Nanobody design against an actinomycete MarR-type protein

The target was an HTH marR-type domain-containing protein from Actinomycetes, possibly a single domain of it.

Target sequence: MTERDDFWLEEDELAAFMSLMSVNVRLTNILDAQLRDDAKLSFFEYTVLSRLSEAENHEMRMRDLAITANGSLSRLSQVVTRLERQGWVVRRPCPNDGRTTMAHLTDSGWDKVVETAPGHAKQARRSVIDNLTRAQIHQMTQINERIIKAIEADERYGGRY

Starting nanobody, numbered sequentially along the chain: QVQLQESGGGLVQPGGSLRLSCAASGRTNNIIAMSWFRQAPGKEREFVAVAFRSSDSTFYADSVQGRFTVSRDDAKNTVYLQMNSLKPEDTAVYYCAIGGLRGGVPTPDYWGQGTQVTVSS

Here is the predicted structure of the unmutated complex.
Amino acid sequence: MTERDDFWLEEDELAAFMSLMSVNVRLTNILDAQLRDDAKLSFFEYTVLSRLSEAENHEMRMRDLAITANGSLSRLSQVVTRLERQGWVVRRPCPNDGRTTMAHLTDSGWDKVVETAPGHAKQARRSVIDNLTRAQIHQMTQINERIIKAIEADERYGGRY
Amino acid sequence: QVQLQESGGGLVQPGGSLRLSCAASGRTNNIIAMSWFRQAPGKEREFVAVAFRSSDSTFYADSVQGRFTVSRDDAKNTVYLQMNSLKPEDTAVYYCAIGGLRGGVPTPDYWGQGTQVTVSS
């Protein structure tokens, strides 16, 4: 494979790069719109609720929740405050470390997640999966894994948390 | 982990009824969905029905809508499939599948071994 100049993308490379960037923005926007319309939740709010529903005992340390929800602790704290007002989440001291705050999904929060999840999955299928062949789904997974691996390996920007 | 025990399959005449059950044991507190799939000879496994925990939300494949009813007993961690007005096309191995969310969407994480349903005169 011949190395290329660092600043130059060929026509097909540019098309691939631009289409990927457009998918990232458009997919996030349509998922957020679906959740706001169907459940009155933002995409990040649903992500927080769903991560808690996936966690053992429906609770996580706030720091761990921020990591798995791909947000800062500050952003998470603001969102959790809103979710507490709805009665879906409560914060508690950690049982073994009173200085650590746990977020816990309430029964009402569980009901909200269960109510919301089918519609969200239908939107994911409509926007992405049902438009692809099985071969394309497989290739997309491989392509995305390679790109994510390269991003995470970046010494300057790929940080681990 | 989760273990699944399916039962209720058998041979039945067209127009007849069967009731399948699937009992889950083990760590089930993160399970949101309890579902049924089926696989006919020479065909791919297909969705049949799903019941979501803590709500009355149920969903069915078009081919079984109105004939099959999925229900659950959360105290026993058991899902049922009442199959009425059975047709030869319903002949398949029926699989129980249960799971929670992964990436914010329901996914069948655990599968039973399957139970045979045969509709034949």
């Amino acid at each position: 494979m011949t190395e290329r100049d660092d600043f130059w993308l060929e026509e097909d490379e540019l098309a691939a790069f631009m289409s990927l960037m457009s998918v990232n923005v458009r997919l996030t926007n349509i998922l957020d719109a679906q959740l706001r319309d169907d459940a009155k939740l933002s995409f990040f709010e649903y992500t927080v609720l769903s991560r808690l529903s996936e966690a053992e005992n429906h609770e996580m340390r706030m720091r761990d929740l921020a990591i798995t929800a791909n947000g800062s602790l500050s952003r998470l704290s603001q969102v959790v405050t809103r979710l507490e007002r709805q009665g879906w989440v409560v914060r508690r001291p950690c049982p073994n470390d009173g200085r650590t705050t746990m977020a816990h999904l309430t029964d009402s929060g569980w009901d909200k997640v269960v109510e919301t999840a089918p519609g969200h999955a239908k939107q994911a299928r409509r926007s992405v999966i049902d438009n692809l062949t099985r071969a394309q789904i497989h290739q997309m997974t491989q392509i995305n894994e390679r790109i994510i691996k390269a991003i995470e390996a970046d010494e300057r920007y790929g940080g681990r948390y | 982990q989760v273990q699944l025990q399916e039962s209720g399959g058998g041979l039945v005449q067209p127009g007849g009824s069967l009731r399948l059950s699937c009992a889950a044991s083990g760590r089930t507190n993160n399970i949101i969905a309890m579902s049924w799939f089926r696989q006919a000879p020479g065909k791919e496994r297909e969705f049949v029905a799903v019941a979501f925990r803590s709500s009355d939300s149920t969903f069915y494949a078009d081919s079984v809508q109105g004939r099959f009813t999925v229900s659950r007993d959360d105290a026993k961690n058991t899902v049922y499939l009442q199959m009425n007005s059975l047709k030869p096309e319903d002949t398949a191995v029926y699989y129980c599948a249960i799971g929670g969310l992964r990436g914010g969407v329901p996914t069948p994480d655990y599968w039973g071994q399957g139970t045979q349903v045969t509709v034949s005169s």

All structures and binding effects described here were computed, and only experiments could confirm them.

The first candidate, p.Asn30Arg in CDR1, ranked about level with the starting design, which remained the reference. Asn30 had hydrogen-bonded to the target's His58, whereas arginine lay against target Glu54 and bonded to its backbone. One polar contact had apparently replaced another of similar value.

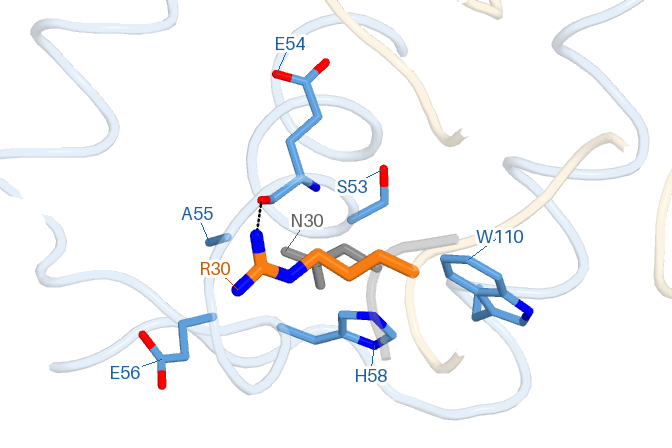
The p.Asn30Arg site near target Glu54 and His58, with the old side chain in gray, the new one in orange and target residues in blue. Each close-up shows one of several predicted models, with close polar atoms joined by dashes; the description keeps to bonds found in a majority of the models.

With p.Leu101Tyr in CDR3, predicted binding was far weaker, and the mutation was dropped. Leu101 had nestled among the target's Ser50, Glu54, Val113 and Ala117, bridging two helices. The tyrosine variant could not be placed reliably on the target, suggesting that this space suited a branched aliphatic side chain better than a long, rigid phenol.

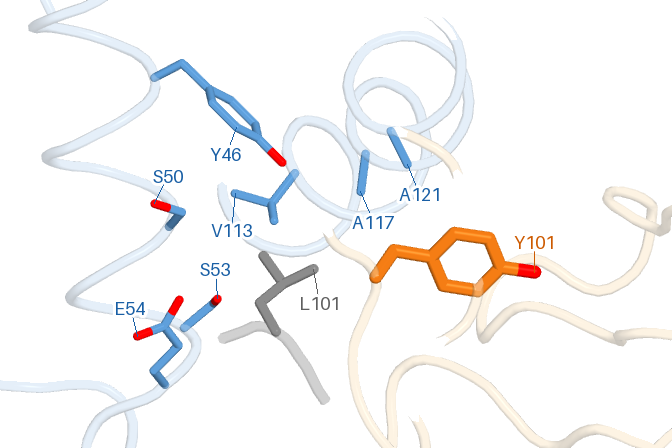
The p.Leu101Tyr variant laid onto the reference pose, with target Ser50, Glu54, Val113 and Ala117.

The CDR3 mutation p.Gly103Lys made the nanobody much less likely to bind, by the model, and was discarded. Gly103 had only grazed target Arg51 and Glu54, and with lysine no dependable binding arrangement emerged. The loop may have needed glycine's flexibility, or the new positive charge may have sat poorly beside the target arginine.

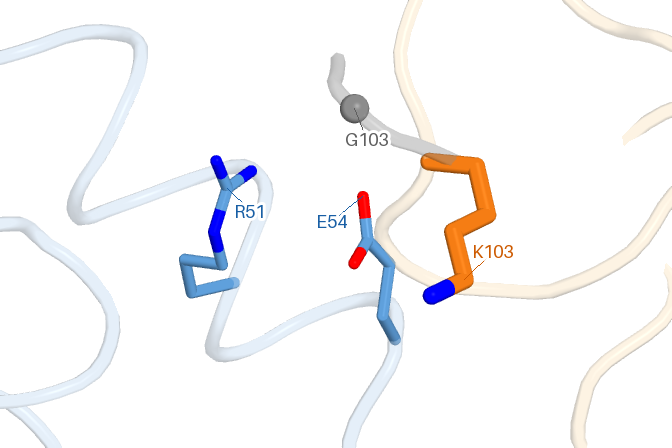
The p.Gly103Lys variant superimposed on the reference pose, beside target Arg51 and Glu54.

The combination p.Arg27Tyr + p.Arg53His + p.Gly104Pro ranked lower and was not kept. The binder's Arg27 in CDR1 lost its faint contact with target Glu56, and its Arg53 in CDR2 lost those with target Trp110 and Val114. In CDR3, the Gly104 backbone had hydrogen-bonded to target Tyr46 and Glu54. Proline kept the Tyr46 bond and rested against target Tyr46 and His120, but lost the Glu54 bond, while binder Leu101 came away from target Ser50 and Glu54. Proline has no backbone NH and restricts loop shape, which made it a plausible but unproven cause.

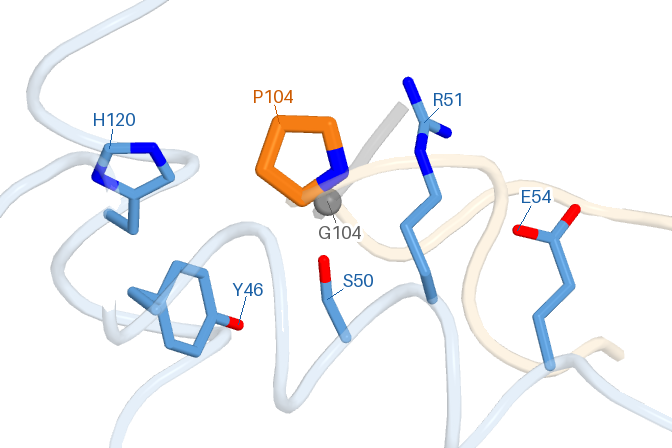
The p.Gly104Pro site with target Tyr46, Ser50, Glu54 and His120.

On its own, p.Arg53Tyr left predicted binding essentially unchanged, so the reference stood. Tyrosine gave up arginine's marginal contacts with target Trp110 and Val114, and binder Leu101 no longer leaned on target Ser50. Neither loss seemed to matter much.

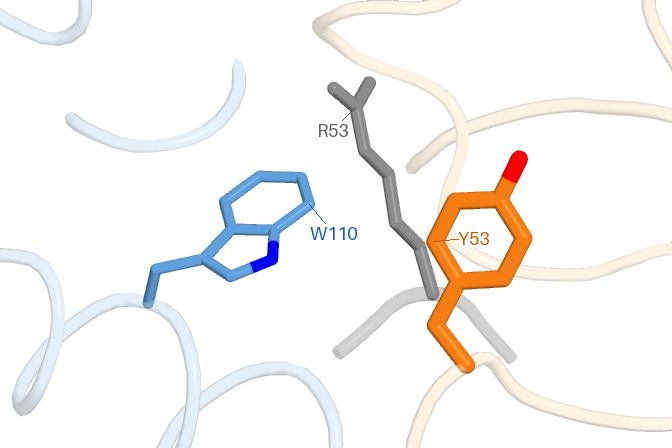
The p.Arg53Tyr site beside target Trp110.

The candidate p.Ser54Gly + p.Ser57Arg + p.Val105Ile ranked higher and became the reference. In CDR2, position 54 made no lasting target contact as either residue, while the new Arg57 just reached target Glu115 and Pro118. In CDR3, Val105 had rested on target Ala121, and isoleucine covered His120 as well. Extra nonpolar contact and a positive charge near a glutamate were both reasonable explanations, but their contributions could not be separated.

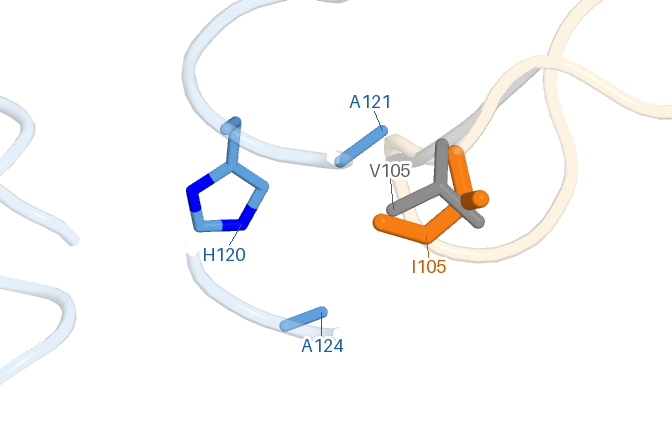
The p.Val105Ile site with target His120, Ala121 and Ala124.

By the model, p.Arg57Lys + p.Ile105Tyr was about as likely to bind as the new reference, and it was not adopted. Lysine settled against target Val114 and Glu115. Tyrosine retained isoleucine's contacts, extended to target Ala124 and hydrogen-bonded to His120. Binder position 105 evidently had room for a ring, although the broader contact brought no net gain in this pairing.

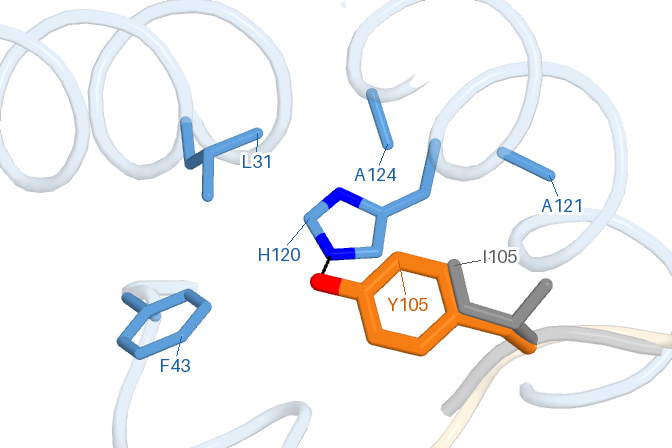
The p.Ile105Tyr site with target Phe43, His120, Ala121 and Ala124.

Predicted binding weakened with p.Arg53Trp + p.Phe59Gln + p.Pro106Ile, and the set was rejected. The tryptophan's backbone formed a hydrogen bond to target Trp110, and isoleucine in CDR3 added target Pro118 to the Ala117 contact that proline had made. In CDR2, however, Phe59 had lain against target Pro118 and Lys122, and glutamine only skimmed Pro118. Losing an aromatic face from that proline ring was a likely cost, though it was never tested alone.

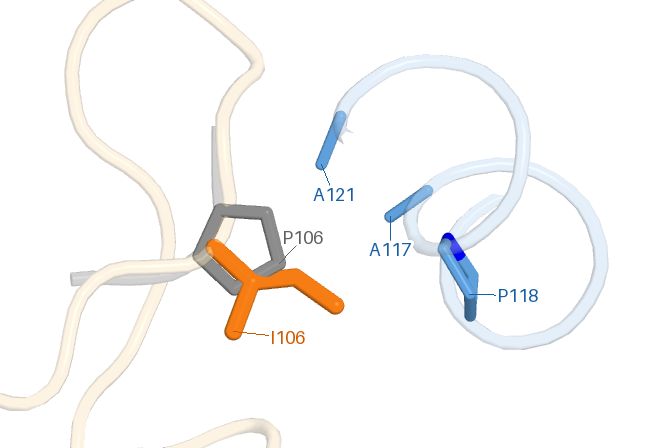
The p.Pro106Ile site with target Ala117, Pro118 and Ala121.

The pair p.Arg27Ser + p.Arg102Tyr ranked below the reference and was set aside. Serine lost the light contact of Arg27 with target Glu56, while CDR3 position 102 brushed target Glu54 as either arginine or tyrosine. Such small contact changes explained little. Removing positive charges near these glutamates may have reduced longer-range attraction.

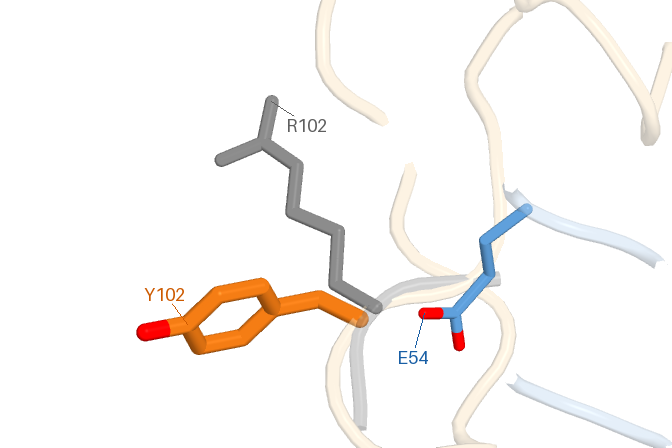
The p.Arg102Tyr site next to target Glu54.

With p.Asn30Leu + p.Arg53Met, the model judged binding less likely, and the reference was retained. In that reference, Asn30 hydrogen-bonded to both target His58 and the Glu54 backbone. Leucine, which has no polar side-chain group, simply rested on Glu54. Methionine kept only a glancing contact with target Val114. Since binder position 53 had tolerated tyrosine, the lost hydrogen bonds were the likelier explanation.

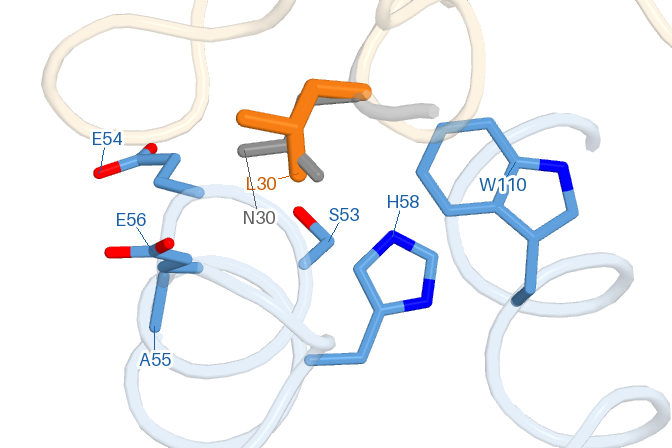
The p.Asn30Leu site with target Glu54, Glu56 and His58.

For p.Arg57Asn + p.Gly103Arg, predicted binding was weaker, and neither mutation was carried forward. Asparagine lost the slight reach of Arg57 to target Glu115 and Pro118. Arg103 preserved the backbone hydrogen bond to target Glu54 that glycine made in this reference, but pressed its side chain against target Arg51. Repulsion between like charges would fit both this result and the earlier lysine at 103.

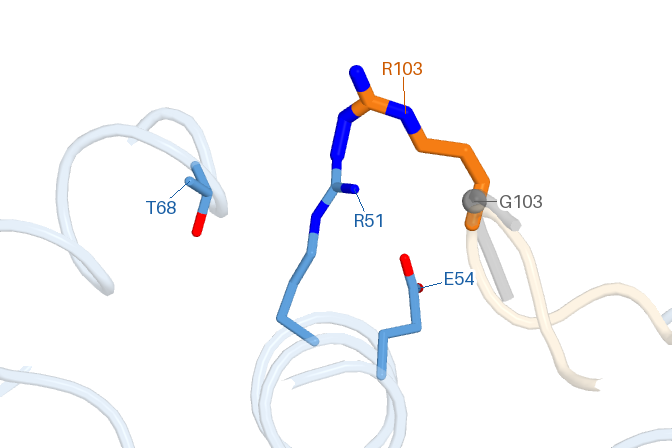
The p.Gly103Arg site with target Arg51, Glu54 and Thr68.

The single mutation p.Pro106Leu made no real difference to the ranking and was left out. Proline had sat on target Ala117, whereas leucine touched Ala117 and Pro118 only loosely. Proline thus appeared replaceable here, which also made the isoleucine at 106 a less likely cause of the earlier decline.

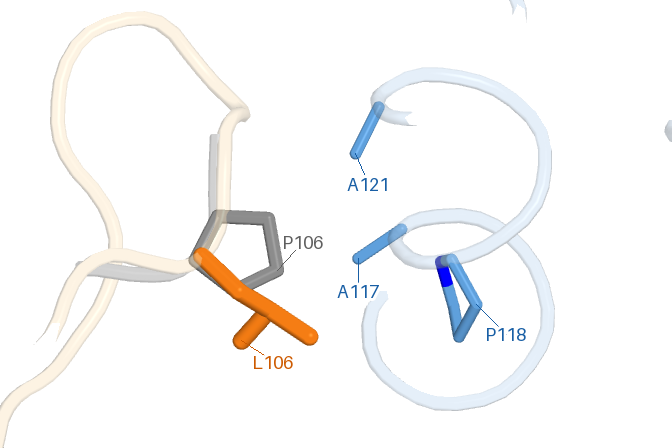
The p.Pro106Leu site facing target Ala117, Pro118 and Ala121.

The candidate p.Ile32Asp + p.Gly104Arg ranked far lower and was discarded. In CDR1, Ile32 had covered target Trp110 and Val114, and aspartate kept only Trp110, placing a charge against a hydrophobic patch. Arg104 reached target Phe43 and Tyr46 and hydrogen-bonded to His120, but glycine's backbone bonds to target Tyr46 and Glu54 were gone. Either mutation could have been costly.

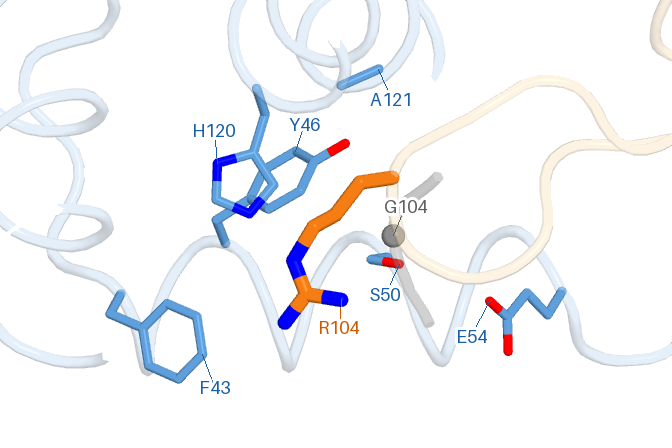
The p.Gly104Arg site with target Phe43, Tyr46, Glu54 and His120.

Predicted binding held roughly steady with p.Asn30Arg + p.Arg57Ser + p.Arg102Lys, leaving the reference in place. Arg30 gave up the bond to target His58 but lay against Glu54, kept the bond to its backbone and formed a salt bridge with Glu56. Ser57 only grazed target Pro118, Lys102 stayed in light contact with target Glu54, and binder Leu101 gained contact with target Ala117. Gains and losses may have cancelled, and the result showed that Arg57 was not indispensable in this setting.

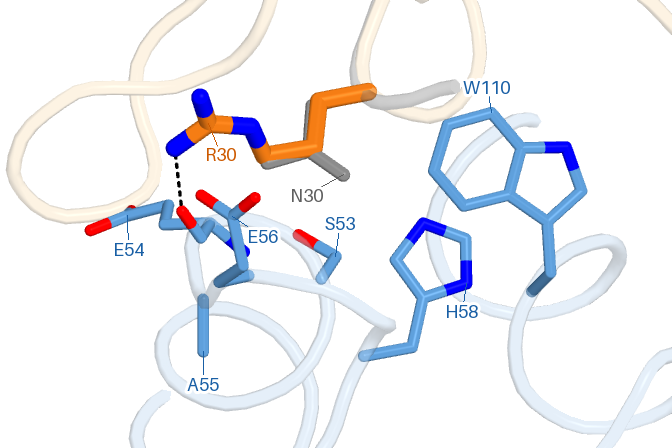
The p.Asn30Arg site with target Glu54, Glu56 and His58.

The model rated p.Gly103Phe + p.Gly104Asp as far less likely to bind, and the pair was dropped. The backbone of these glycines had anchored CDR3 to target Tyr46 and Glu54. With both replaced, no trustworthy pose was obtained, so crowding or an altered loop shape could only be inferred.

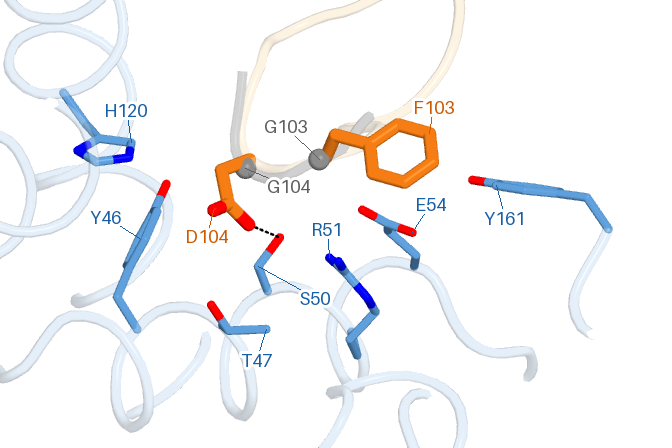
The p.Gly103Phe + p.Gly104Asp sites with target Tyr46, Ser50, Arg51 and Glu54.

Alone, p.Gly104Leu gave much weaker predicted binding and was rejected. Leucine lay against target Phe43, Tyr46 and Thr47 and kept the backbone bond to Tyr46, yet binder positions 103 and 104 both lost their backbone bonds to target Glu54. This isolated position 104 as sensitive. Every replacement there that could be placed on the target had lost the Glu54 bond, suggesting that glycine let the loop approach in a way that extra side-chain contact could not make up for.

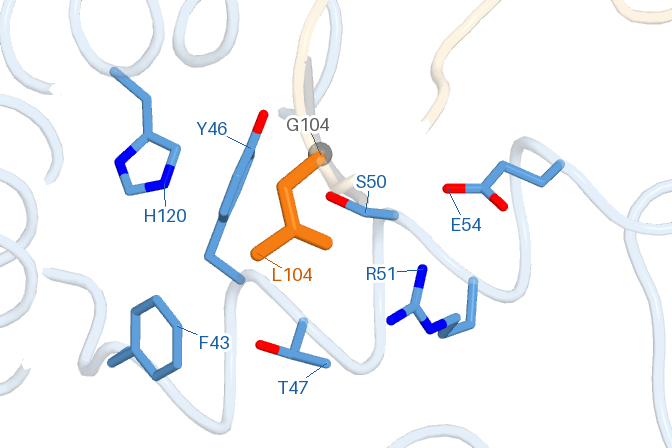
The p.Gly104Leu site with target Phe43, Tyr46, Thr47 and Glu54.

The pair p.Ile32Val + p.Pro108Thr was more likely to bind, by the model, and took over as the reference. The smaller valine stayed on target Trp110 but no longer reached Val114. CDR3 position 108 had no persistent target contact before or after. The contacts did not account for the gain, which may have come from how the loops settled, and neither mutation could be credited alone.

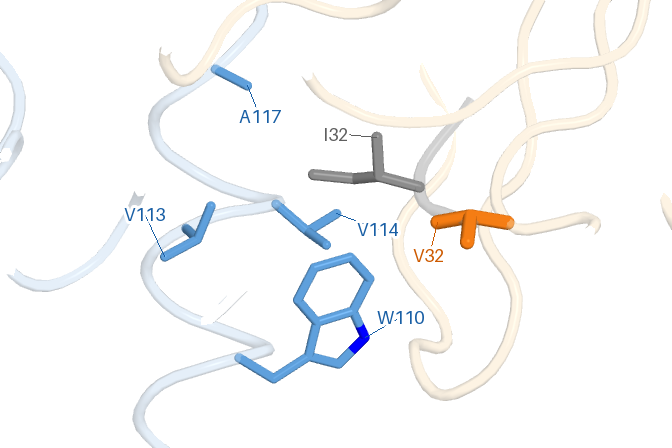
The p.Ile32Val site with target Trp110, Val113 and Val114.

With p.Ala33Val in CDR1, predicted binding was stronger, and this candidate became the reference. Neither alanine nor valine was in regular contact with the target. The effect was presumably indirect, perhaps through tighter packing within the nanobody that supported its binding loops.

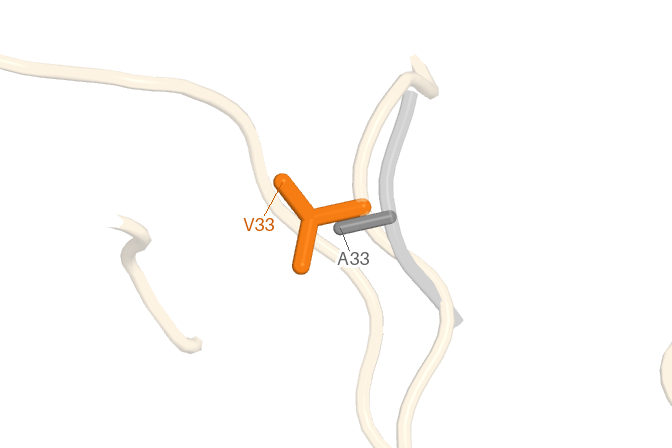
The p.Ala33Val site, with no target residue close enough to be drawn.

That candidate was the best overall, carrying p.Ile32Val + p.Ala33Val + p.Ser54Gly + p.Ser57Arg + p.Val105Ile + p.Pro108Thr. It ranked far above the starting design, and its interface was predicted with confidence.

Final sequence: QVQLQESGGGLVQPGGSLRLSCAASGRTNNIVVMSWFRQAPGKEREFVAVAFRGSDRTFYADSVQGRFTVSRDDAKNTVYLQMNSLKPEDTAVYYCAIGGLRGGIPTTDYWGQGTQVTVSS

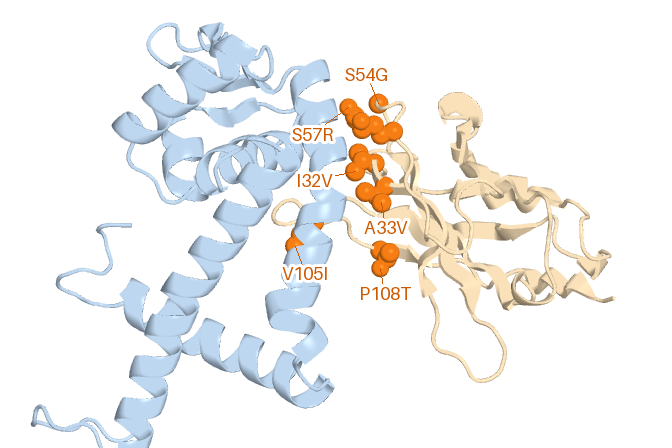
The whole final complex, with the target in pale blue, the binder in pale orange and side chains that differ from the start as orange spheres.

Overall, the predictions favored a binder that laid nonpolar side chains along the target's helical surface from Trp110 to Ala121. In the final design, binder Val32 and Leu101 rested on target Trp110, Phe52 on Val114, Phe59 on Val114 and Pro118, Pro106 on Ala117, and Ile105 on Ala121. Polar contacts bordered this patch: binder Arg57 formed salt bridges with target Asp111 and Glu115, Ser55 hydrogen-bonded to Asp111, and the Arg53 backbone bonded to Trp110. In CDR3, the backbones of Gly103 and Gly104 held target Glu54 and Tyr46, respectively.

The predictions most clearly favored keeping both of those glycines and leucine at binder position 101. They disfavored tyrosine at 101 and positive charge at 103, beside target Arg51. Evidence from combined mutations more tentatively supported a small hydrophobic residue at 32, an aromatic at 59, a hydrogen-bonding side chain at 30 and positive charge at 27 or 102. Binder positions 53, 57, 105 and 106 tolerated some variation, and valine was preferred to alanine at 33, away from the interface. Added contacts were no guarantee of stronger predicted binding, least of all when they came at the expense of the CDR3 backbone hydrogen bonds.